Mutations in a minibinder against a Persicobacter recombinase

The target is a recombinase from Persicobacter, possibly a single domain of it: MDEYEQWEAEVKKLQEENEGVLKGFQDYLERSGLSEKTIRVHVGNIEFFGNDYLTREDPTSLADGWSMIDEFLGYYFVRKCMWSSPATTRQYITSFKKFYAYYYEVGGISKETLEKVKFELKEGKEDWIDAHGELDELLGWDW

The starting minibinder, and first template: PSEALEIVLDLMERMQQISNSVDEAVKKLRSISPENAKRLSTEFDAFYLKVAHILKKLKAEELAR

Co-folded model of the target and the binder:
Amino acid sequence: MDEYEQWEAEVKKLQEENEGVLKGFQDYLERSGLSEKTIRVHVGNIEFFGNDYLTREDPTSLADGWSMIDEFLGYYFVRKCMWSSPATTRQYITSFKKFYAYYYEVGGISKETLEKVKFELKEGKEDWIDAHGELDELLGWDW
Amino acid sequence: PSEALEIVLDLMERMQQISNSVDEAVKKLRSISPENAKRLSTEFDAFYLKVAHILKKLKAEELAR
Repeated sequence: MDEYEQWEAEVKKLQEENEGVLKGFQDYLERSGLSEKTIRVHVGNIEFFGNDYLTREDPTSLADGWSMIDEFLGYYFVRKCMWSSPATTRQYITSFKKFYAYYYEVGGISKETLEKVKFELKEGKEDWIDAHGELDELLGWDW
Repeated sequence: PSEALEIVLDLMERMQQISNSVDEAVKKLRSISPENAKRLSTEFDAFYLKVAHILKKLKAEELAR
């Protein structure tokens, strides 16, 4: 089995596991009383992170993937996601807060990990939002 | 939404699909021709950043109208 075929098999397995995790997250948000539209935003954001971003290189679980949020929001999202903006970055931050609170509640991560996630989201927010304008300046197009 | 905004949004979606396809191709090519995989990734990333910048500015202008 070549490297690409092995990678595909690992991605498929992880995405199947993520389906169950995302269903639980959706149920959690429904119990919290959020609108259907808001639930779709948060579930979709975590689905993209878990199924698309965390499987891009070495497939990584959502439990372990919290340590890659800084690279995601501060680099990949800004450069490679056409829909990215300061506004969608703020939506992702909210989605991460809600998801990892849920995941701690159901035993998917430890309390220590939850506190690290909260710290990462707080400390990174300004830089992740500023990255959009910094990229615009670097590219130098004046309209 | 305006017709101009719809045209820009459609092109943004198509460009995202192309970027995803290039990422897949780079991954496949990496085990076959690592030098060409790196060339494709590097050159496409530079191109993609310019196109994404243009499209996001056009979208912002249409939204402000």

All structures and binding effects here are computed predictions, not measurements.

Is the effect of Lys56Arg on affinity positive, negative, or null? Negative, by prediction. In the binder's second helix, Lys56 lies against target Met82 and hydrogen-bonds to the side chain and backbone of target Ser84. Arginine reaches the backbone of target Val78 and Cys81 but gives up the Met82 packing and the Ser84 backbone bond, apparently a poor exchange. Lysine stays.

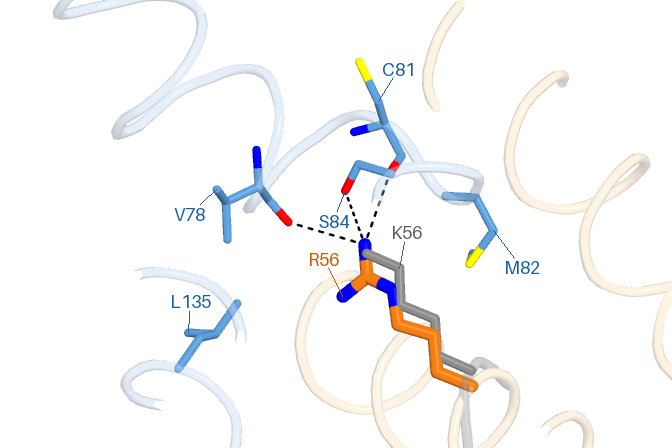
Lys56Arg, with the old side chain gray, the new one orange, and target Val78, Cys81, Met82 and Ser84 blue. These views use one predicted model apiece and draw its polar contacts as dashes; a bond that most other predictions lack is treated as absent in the text.

Is binding lost with Ala52Lys? No, it is predicted to be preserved. Like alanine, this second-helix lysine touches target Met82, and it adds contacts with target Val78, Arg79, Cys81 and Ser84. However, binder Lys56 loses its Met82 packing and a bond to Ser84, so gains and losses may cancel. The template is unchanged.

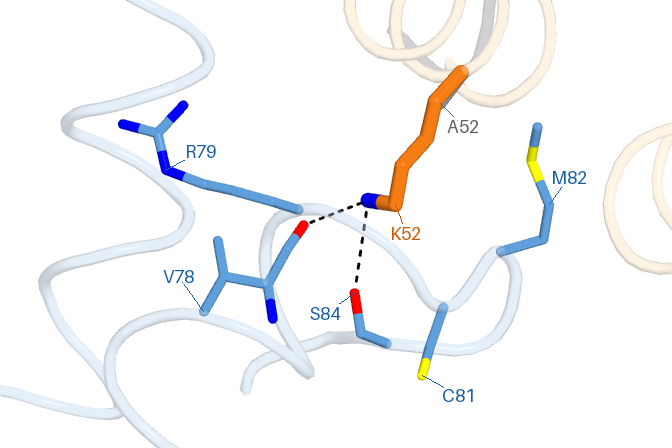
Ala52Lys beside target Val78, Arg79, Cys81, Met82 and Ser84.

How would you characterise the effect of Met12Gln on binding? Unfavourable: predicted binding suffers. Either residue rests against target Met82 from the first helix, and binder Met15 joins in after the mutation. The contacts do not explain the decline, though a polar amide may suit a greasy neighbour less well. Met12 is retained.

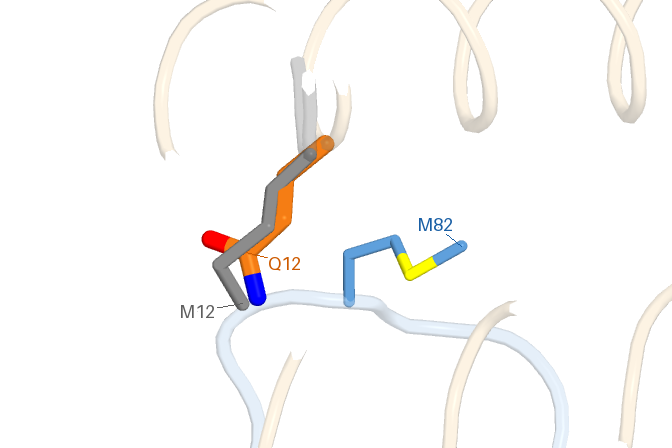
Met12Gln beside target Met82.

Is the effect of Asn20Phe on affinity positive, negative, or null? Positive, in the model. Asn20, in the first helix, has no stable partner, whereas phenylalanine settles against target Phe48. Burying two aromatic surfaces together probably supplies the gain. This variant becomes the template.

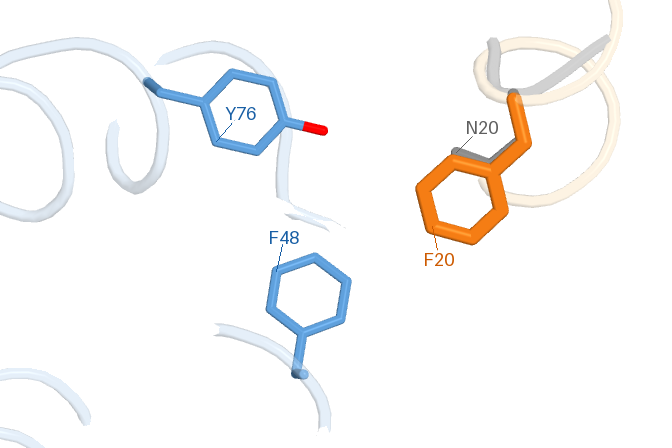
Asn20Phe with target Phe48 and Tyr76.

Is binding lost with Glu24Arg and Tyr48Phe? No, a gain is predicted. In the first helix, Glu24 hydrogen-bonds to target Tyr4 but sits near the like charge of target Glu8; arginine only grazes Tyr4 and removes that likely repulsion. In the second helix, binder Phe48 loses tyrosine's bond to the target Lys80 backbone, still lies against target Lys80 and Met82, and adds Arg79. Binder Met15 also meets Met82, while binder Ser19 loses its bond to Lys80. Neither mutation can be credited alone, and both enter the template.

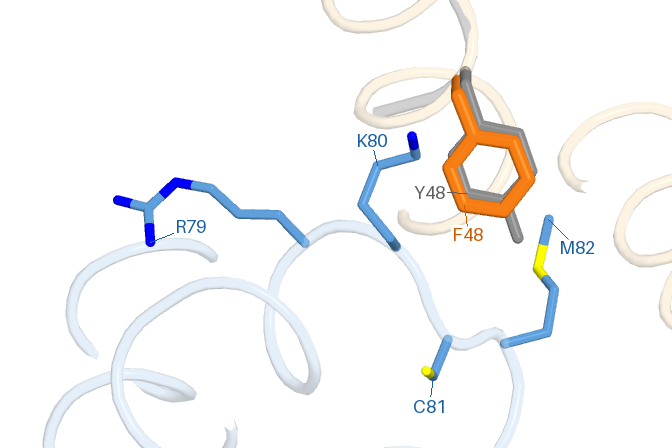
Tyr48Phe with target Arg79, Lys80, Cys81 and Met82.

How do Asp45Tyr and Lys50Glu together affect binding? Unfavourably: modelled binding weakens. In the second helix, tyrosine replaces a salt bridge to target Lys80 with simple packing, and Glu50 meets target Trp141 where lysine had no lasting contact. Binder Leu49 and His53 let go of target Leu135 and Asp136, respectively. The lost charge pair is one plausible cause, and both mutations are dropped.

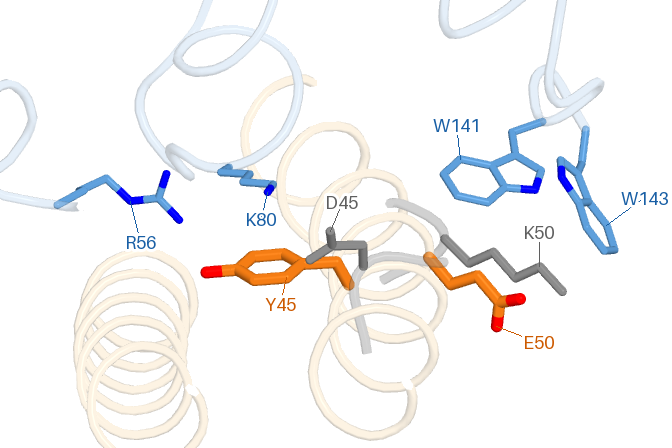
Asp45Tyr and Lys50Glu with target Arg56, Lys80, Trp141 and Trp143.

Is the effect of Ser19Asp on affinity positive, negative, or null? Roughly null, as computed. Ser19, in the first helix, only brushes target Lys80. Aspartate forms a salt bridge there, but binder Asp23 loses its own, and binder Met15 leaves target Met82. One bridge seems merely to replace another, so the template keeps serine.

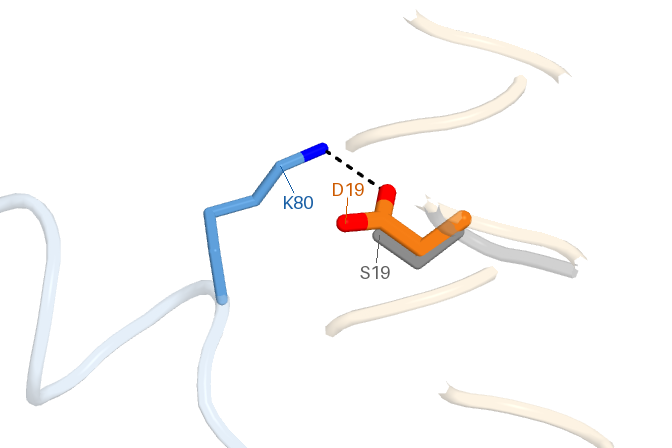
Ser19Asp beside target Lys80.

Is binding lost with Gln16Asn and Lys56Arg? Yes, predicted binding declines sharply. Gln16, in the first helix, hydrogen-bonds to the backbone of target Lys80 and Met82 and nestles against Met82 and Trp83; the shorter asparagine keeps these contacts. Arg56 again trades Met82 packing for a different set of backbone bonds. It was unfavourable alone on an earlier template, but the contacts do not explain this larger drop. Neither mutation is kept.

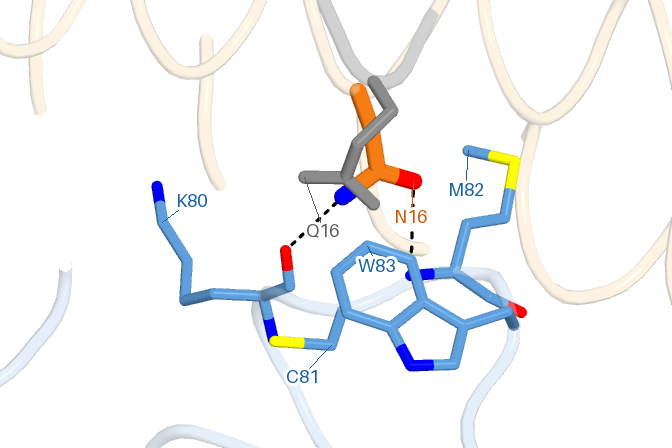
Gln16Asn with target Lys80, Cys81, Met82 and Trp83.

How would you characterise the effect of Gln16Asp with Lys57Trp? Strongly unfavourable: computed binding suffers greatly. Asp16 holds target Met82 but loses Trp83 and the Lys80 backbone bond, consistent with a carboxylate's inability to donate hydrogen bonds. In the second helix, Trp57 loses lysine's contact with target Trp141. Although new contacts form elsewhere, binder Asp23 and His53 also part from target Lys80 and Asp136, respectively. Either mutation could be responsible, and the template stands.

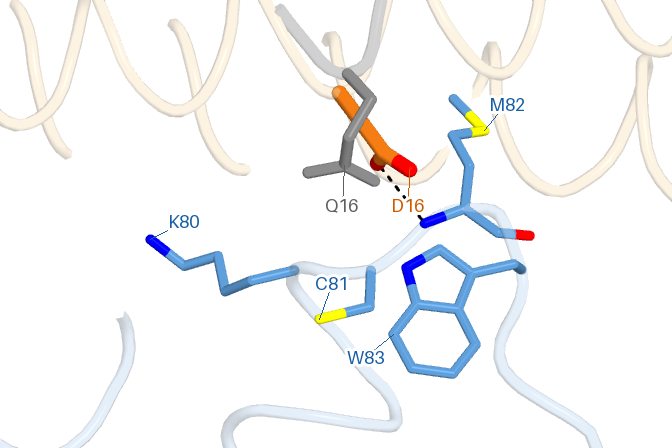
Gln16Asp with target Lys80, Cys81, Met82 and Trp83.

Is the effect of Phe20Asp and Arg24Lys on affinity positive, negative, or null? The prediction is negative. Aspartate gives up the ring contact with target Phe48, while Lys24, like arginine, hardly reaches target Tyr4. Contacts with target Leu135 and Trp141 also lapse. The missing ring is the likelier cause, though it is not isolated here. The variant is set aside.

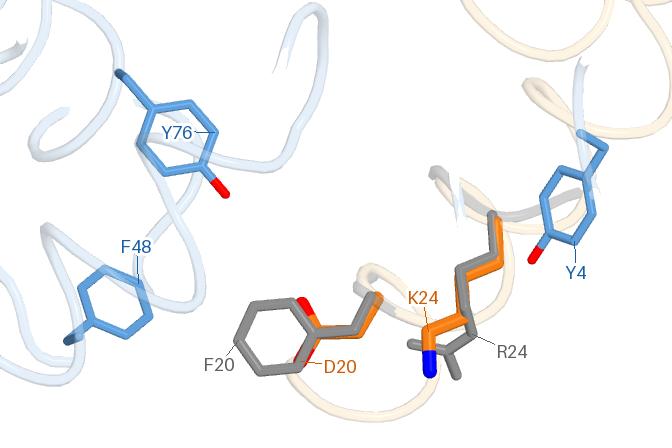
Phe20Asp and Arg24Lys with target Tyr4, Phe48 and Tyr76.

Is binding lost with Asp23Ala and Lys28Glu? Yes, it is expected to decline. From the first helix, Asp23 forms salt bridges with target Arg56 and Lys80, which alanine cannot do. Binder position 28 leans on target Tyr4 with either charge, and binder Leu49 slips off target Leu135. The broken bridges may explain the result, but the charge reversal could contribute. Neither change is adopted.

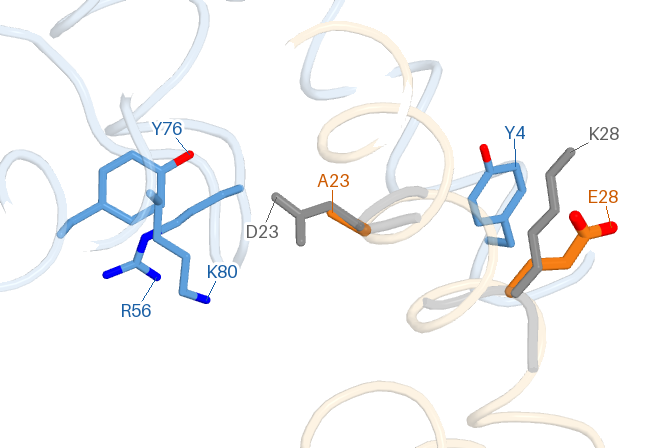
Asp23Ala and Lys28Glu with target Tyr4, Arg56, Tyr76 and Lys80.

How do Met12Leu and Leu49Tyr affect binding? Very unfavourably: predicted binding falls steeply. Leu12 still touches target Met82. In the second helix, Tyr49 keeps leucine's contacts with target Arg79 and Leu135 but misses Leu139, and binder Leu55 and Lys57 disengage from target Met82 and Trp141, respectively. The bulkier ring may unsettle this helix, although the mutations cannot be separated. The template remains as it is.

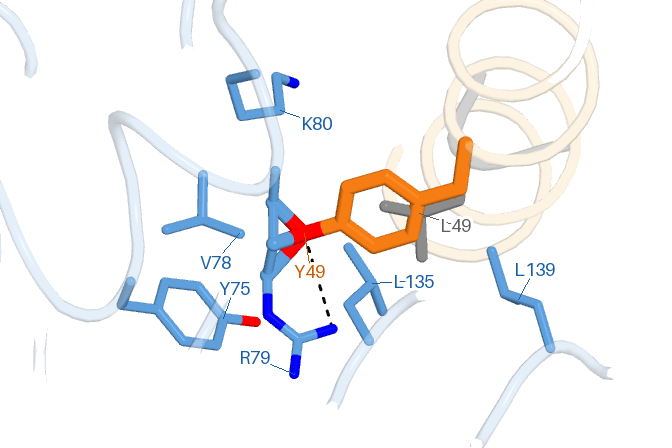
Leu49Tyr among target residues including Arg79, Leu135 and Leu139.

Is the effect of Asp10Glu and Phe20Asp on affinity positive, negative, or null? Negative, as modelled. Position 10, in the binder's first helix, has no regular partner with either acid. Asp20 again abandons target Phe48; binder Ser19 regains its bond to target Lys80, and binder Met15 leaves target Met82. Two weaker variants now share Phe20Asp, supporting the value of the ring. Both mutations are discarded.

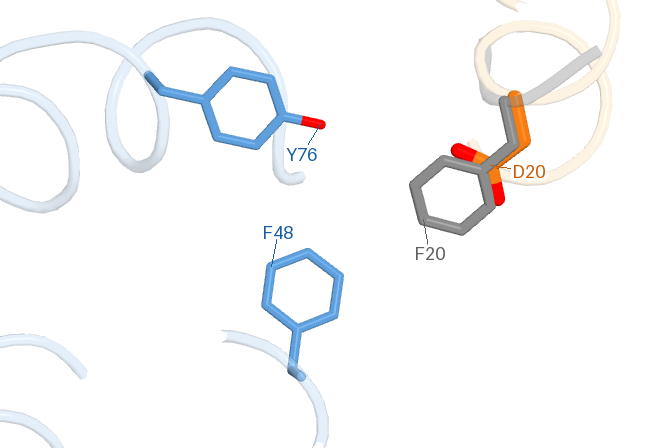
Phe20Asp with target Phe48 and Tyr76.

Is binding lost with Gln16Leu? Yes, a large decline is predicted. Leucine lies against target Phe48 and Trp83 but cannot make glutamine's bonds to the target Lys80 and Met82 backbone. Binder Phe20 and Arg24 gain packing, yet salt bridges from binder Asp23 to target Lys80 and binder Arg30 to target Glu57 disappear. This single mutation suggests that the amide anchors the helix in a way that hydrophobic contact cannot. Gln16 stays.

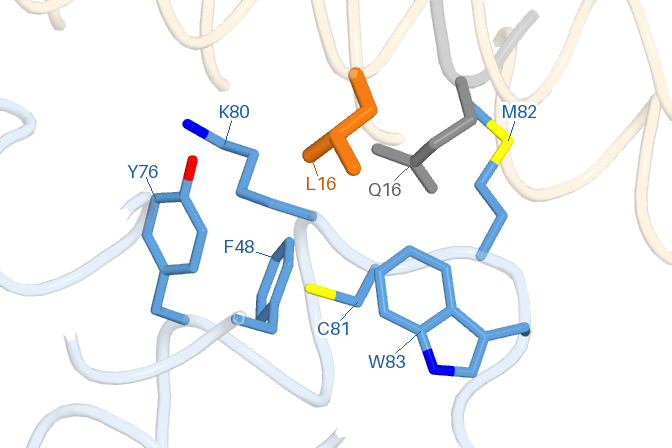
Gln16Leu among target residues including Phe48, Lys80, Met82 and Trp83.

How would you characterise the effect of Pro1Met with Phe48Tyr? Neutral: predicted binding is essentially unaltered. The binder's first residue, in a loop, makes no lasting contact either way. Tyr48 keeps target Lys80 and Met82 but loses Arg79, and some other packing against target Met82 and Trp141 lapses. This reversal hints that Glu24Arg drove the earlier gain, though Pro1Met clouds the comparison. The template is unchanged.

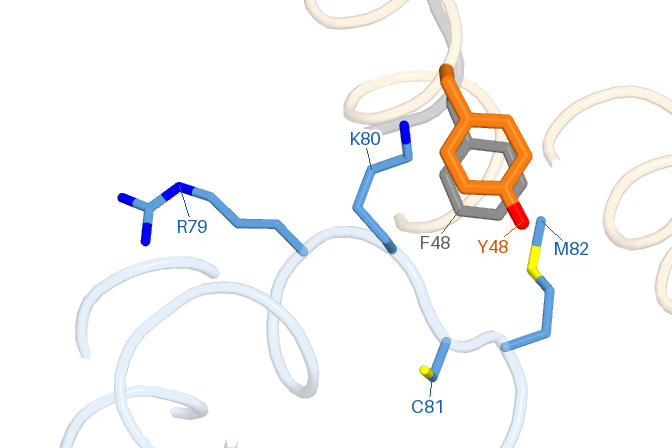
Phe48Tyr with target Arg79, Lys80, Cys81 and Met82.

Is the effect of Lys28Val and Arg30Tyr on affinity positive, negative, or null? Strongly negative, by prediction. In the template's first helix, Lys28 rests on target Tyr4 and Arg30 pairs with target Glu57. The variant cannot be placed reliably on the target, so its contacts are unknown. Tyrosine's inability to form that salt bridge is one possible reason. Neither mutation is carried forward.

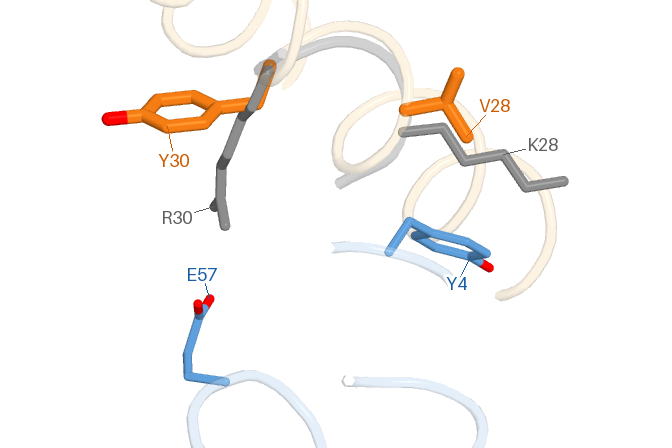
Lys28Val and Arg30Tyr, laid onto the template's pose, with target Tyr4 and Glu57.

Is binding lost with Lys50Leu? No, modelled binding is about the same. Lys50 has no consistent partner and leucine only skims target Leu139, probably burying too little surface to matter. The template keeps lysine.

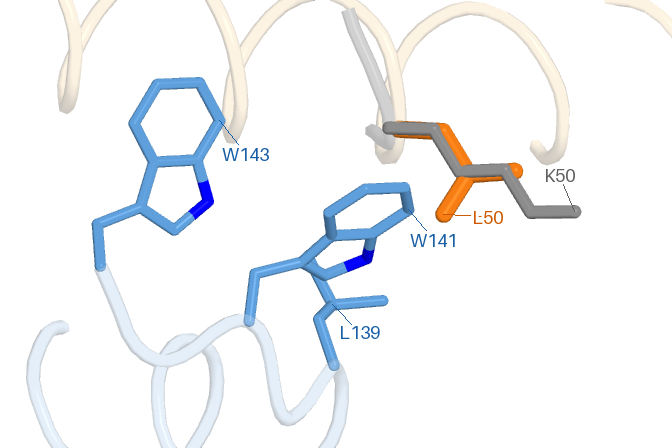
Lys50Leu with target Leu139, Trp141 and Trp143.

The best design carries Asn20Phe, Glu24Arg and Tyr48Phe, has a confidently modelled interface, and is predicted to bind far better than the start: PSEALEIVLDLMERMQQISFSVDRAVKKLRSISPENAKRLSTEFDAFFLKVAHILKKLKAEELAR

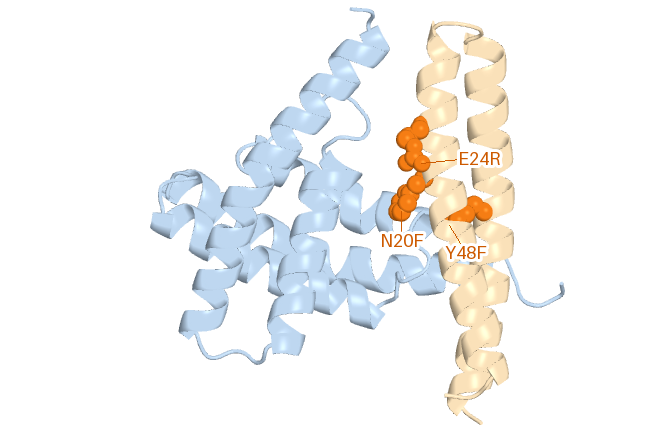
The final complex, with the target pale blue, the binder pale orange, and side chains that differ from the start as orange spheres.

The predictions favour a binder that surrounds target Met82 with Met12, Met15, Phe48, Ala52, Leu55 and Lys56, while Gln16 hydrogen-bonds to the backbone of that target loop. They favour an aromatic ring at binder position 20 against target Phe48, and probably arginine over an acid at 24, near target Glu8. Paired mutations suggest keeping the binder's acids at 23 and 45 for target Lys80, Arg30 for target Glu57, and Leu49 for target Leu135 and Leu139.

Binder position 48 appears to accept phenylalanine or tyrosine, and the single mutations at 19, 50 and 52 bring no predicted benefit. The predictions argue against replacing Gln16, putting glutamine at 12 or arginine at 56, and removing the ring at 20 or the established salt bridges.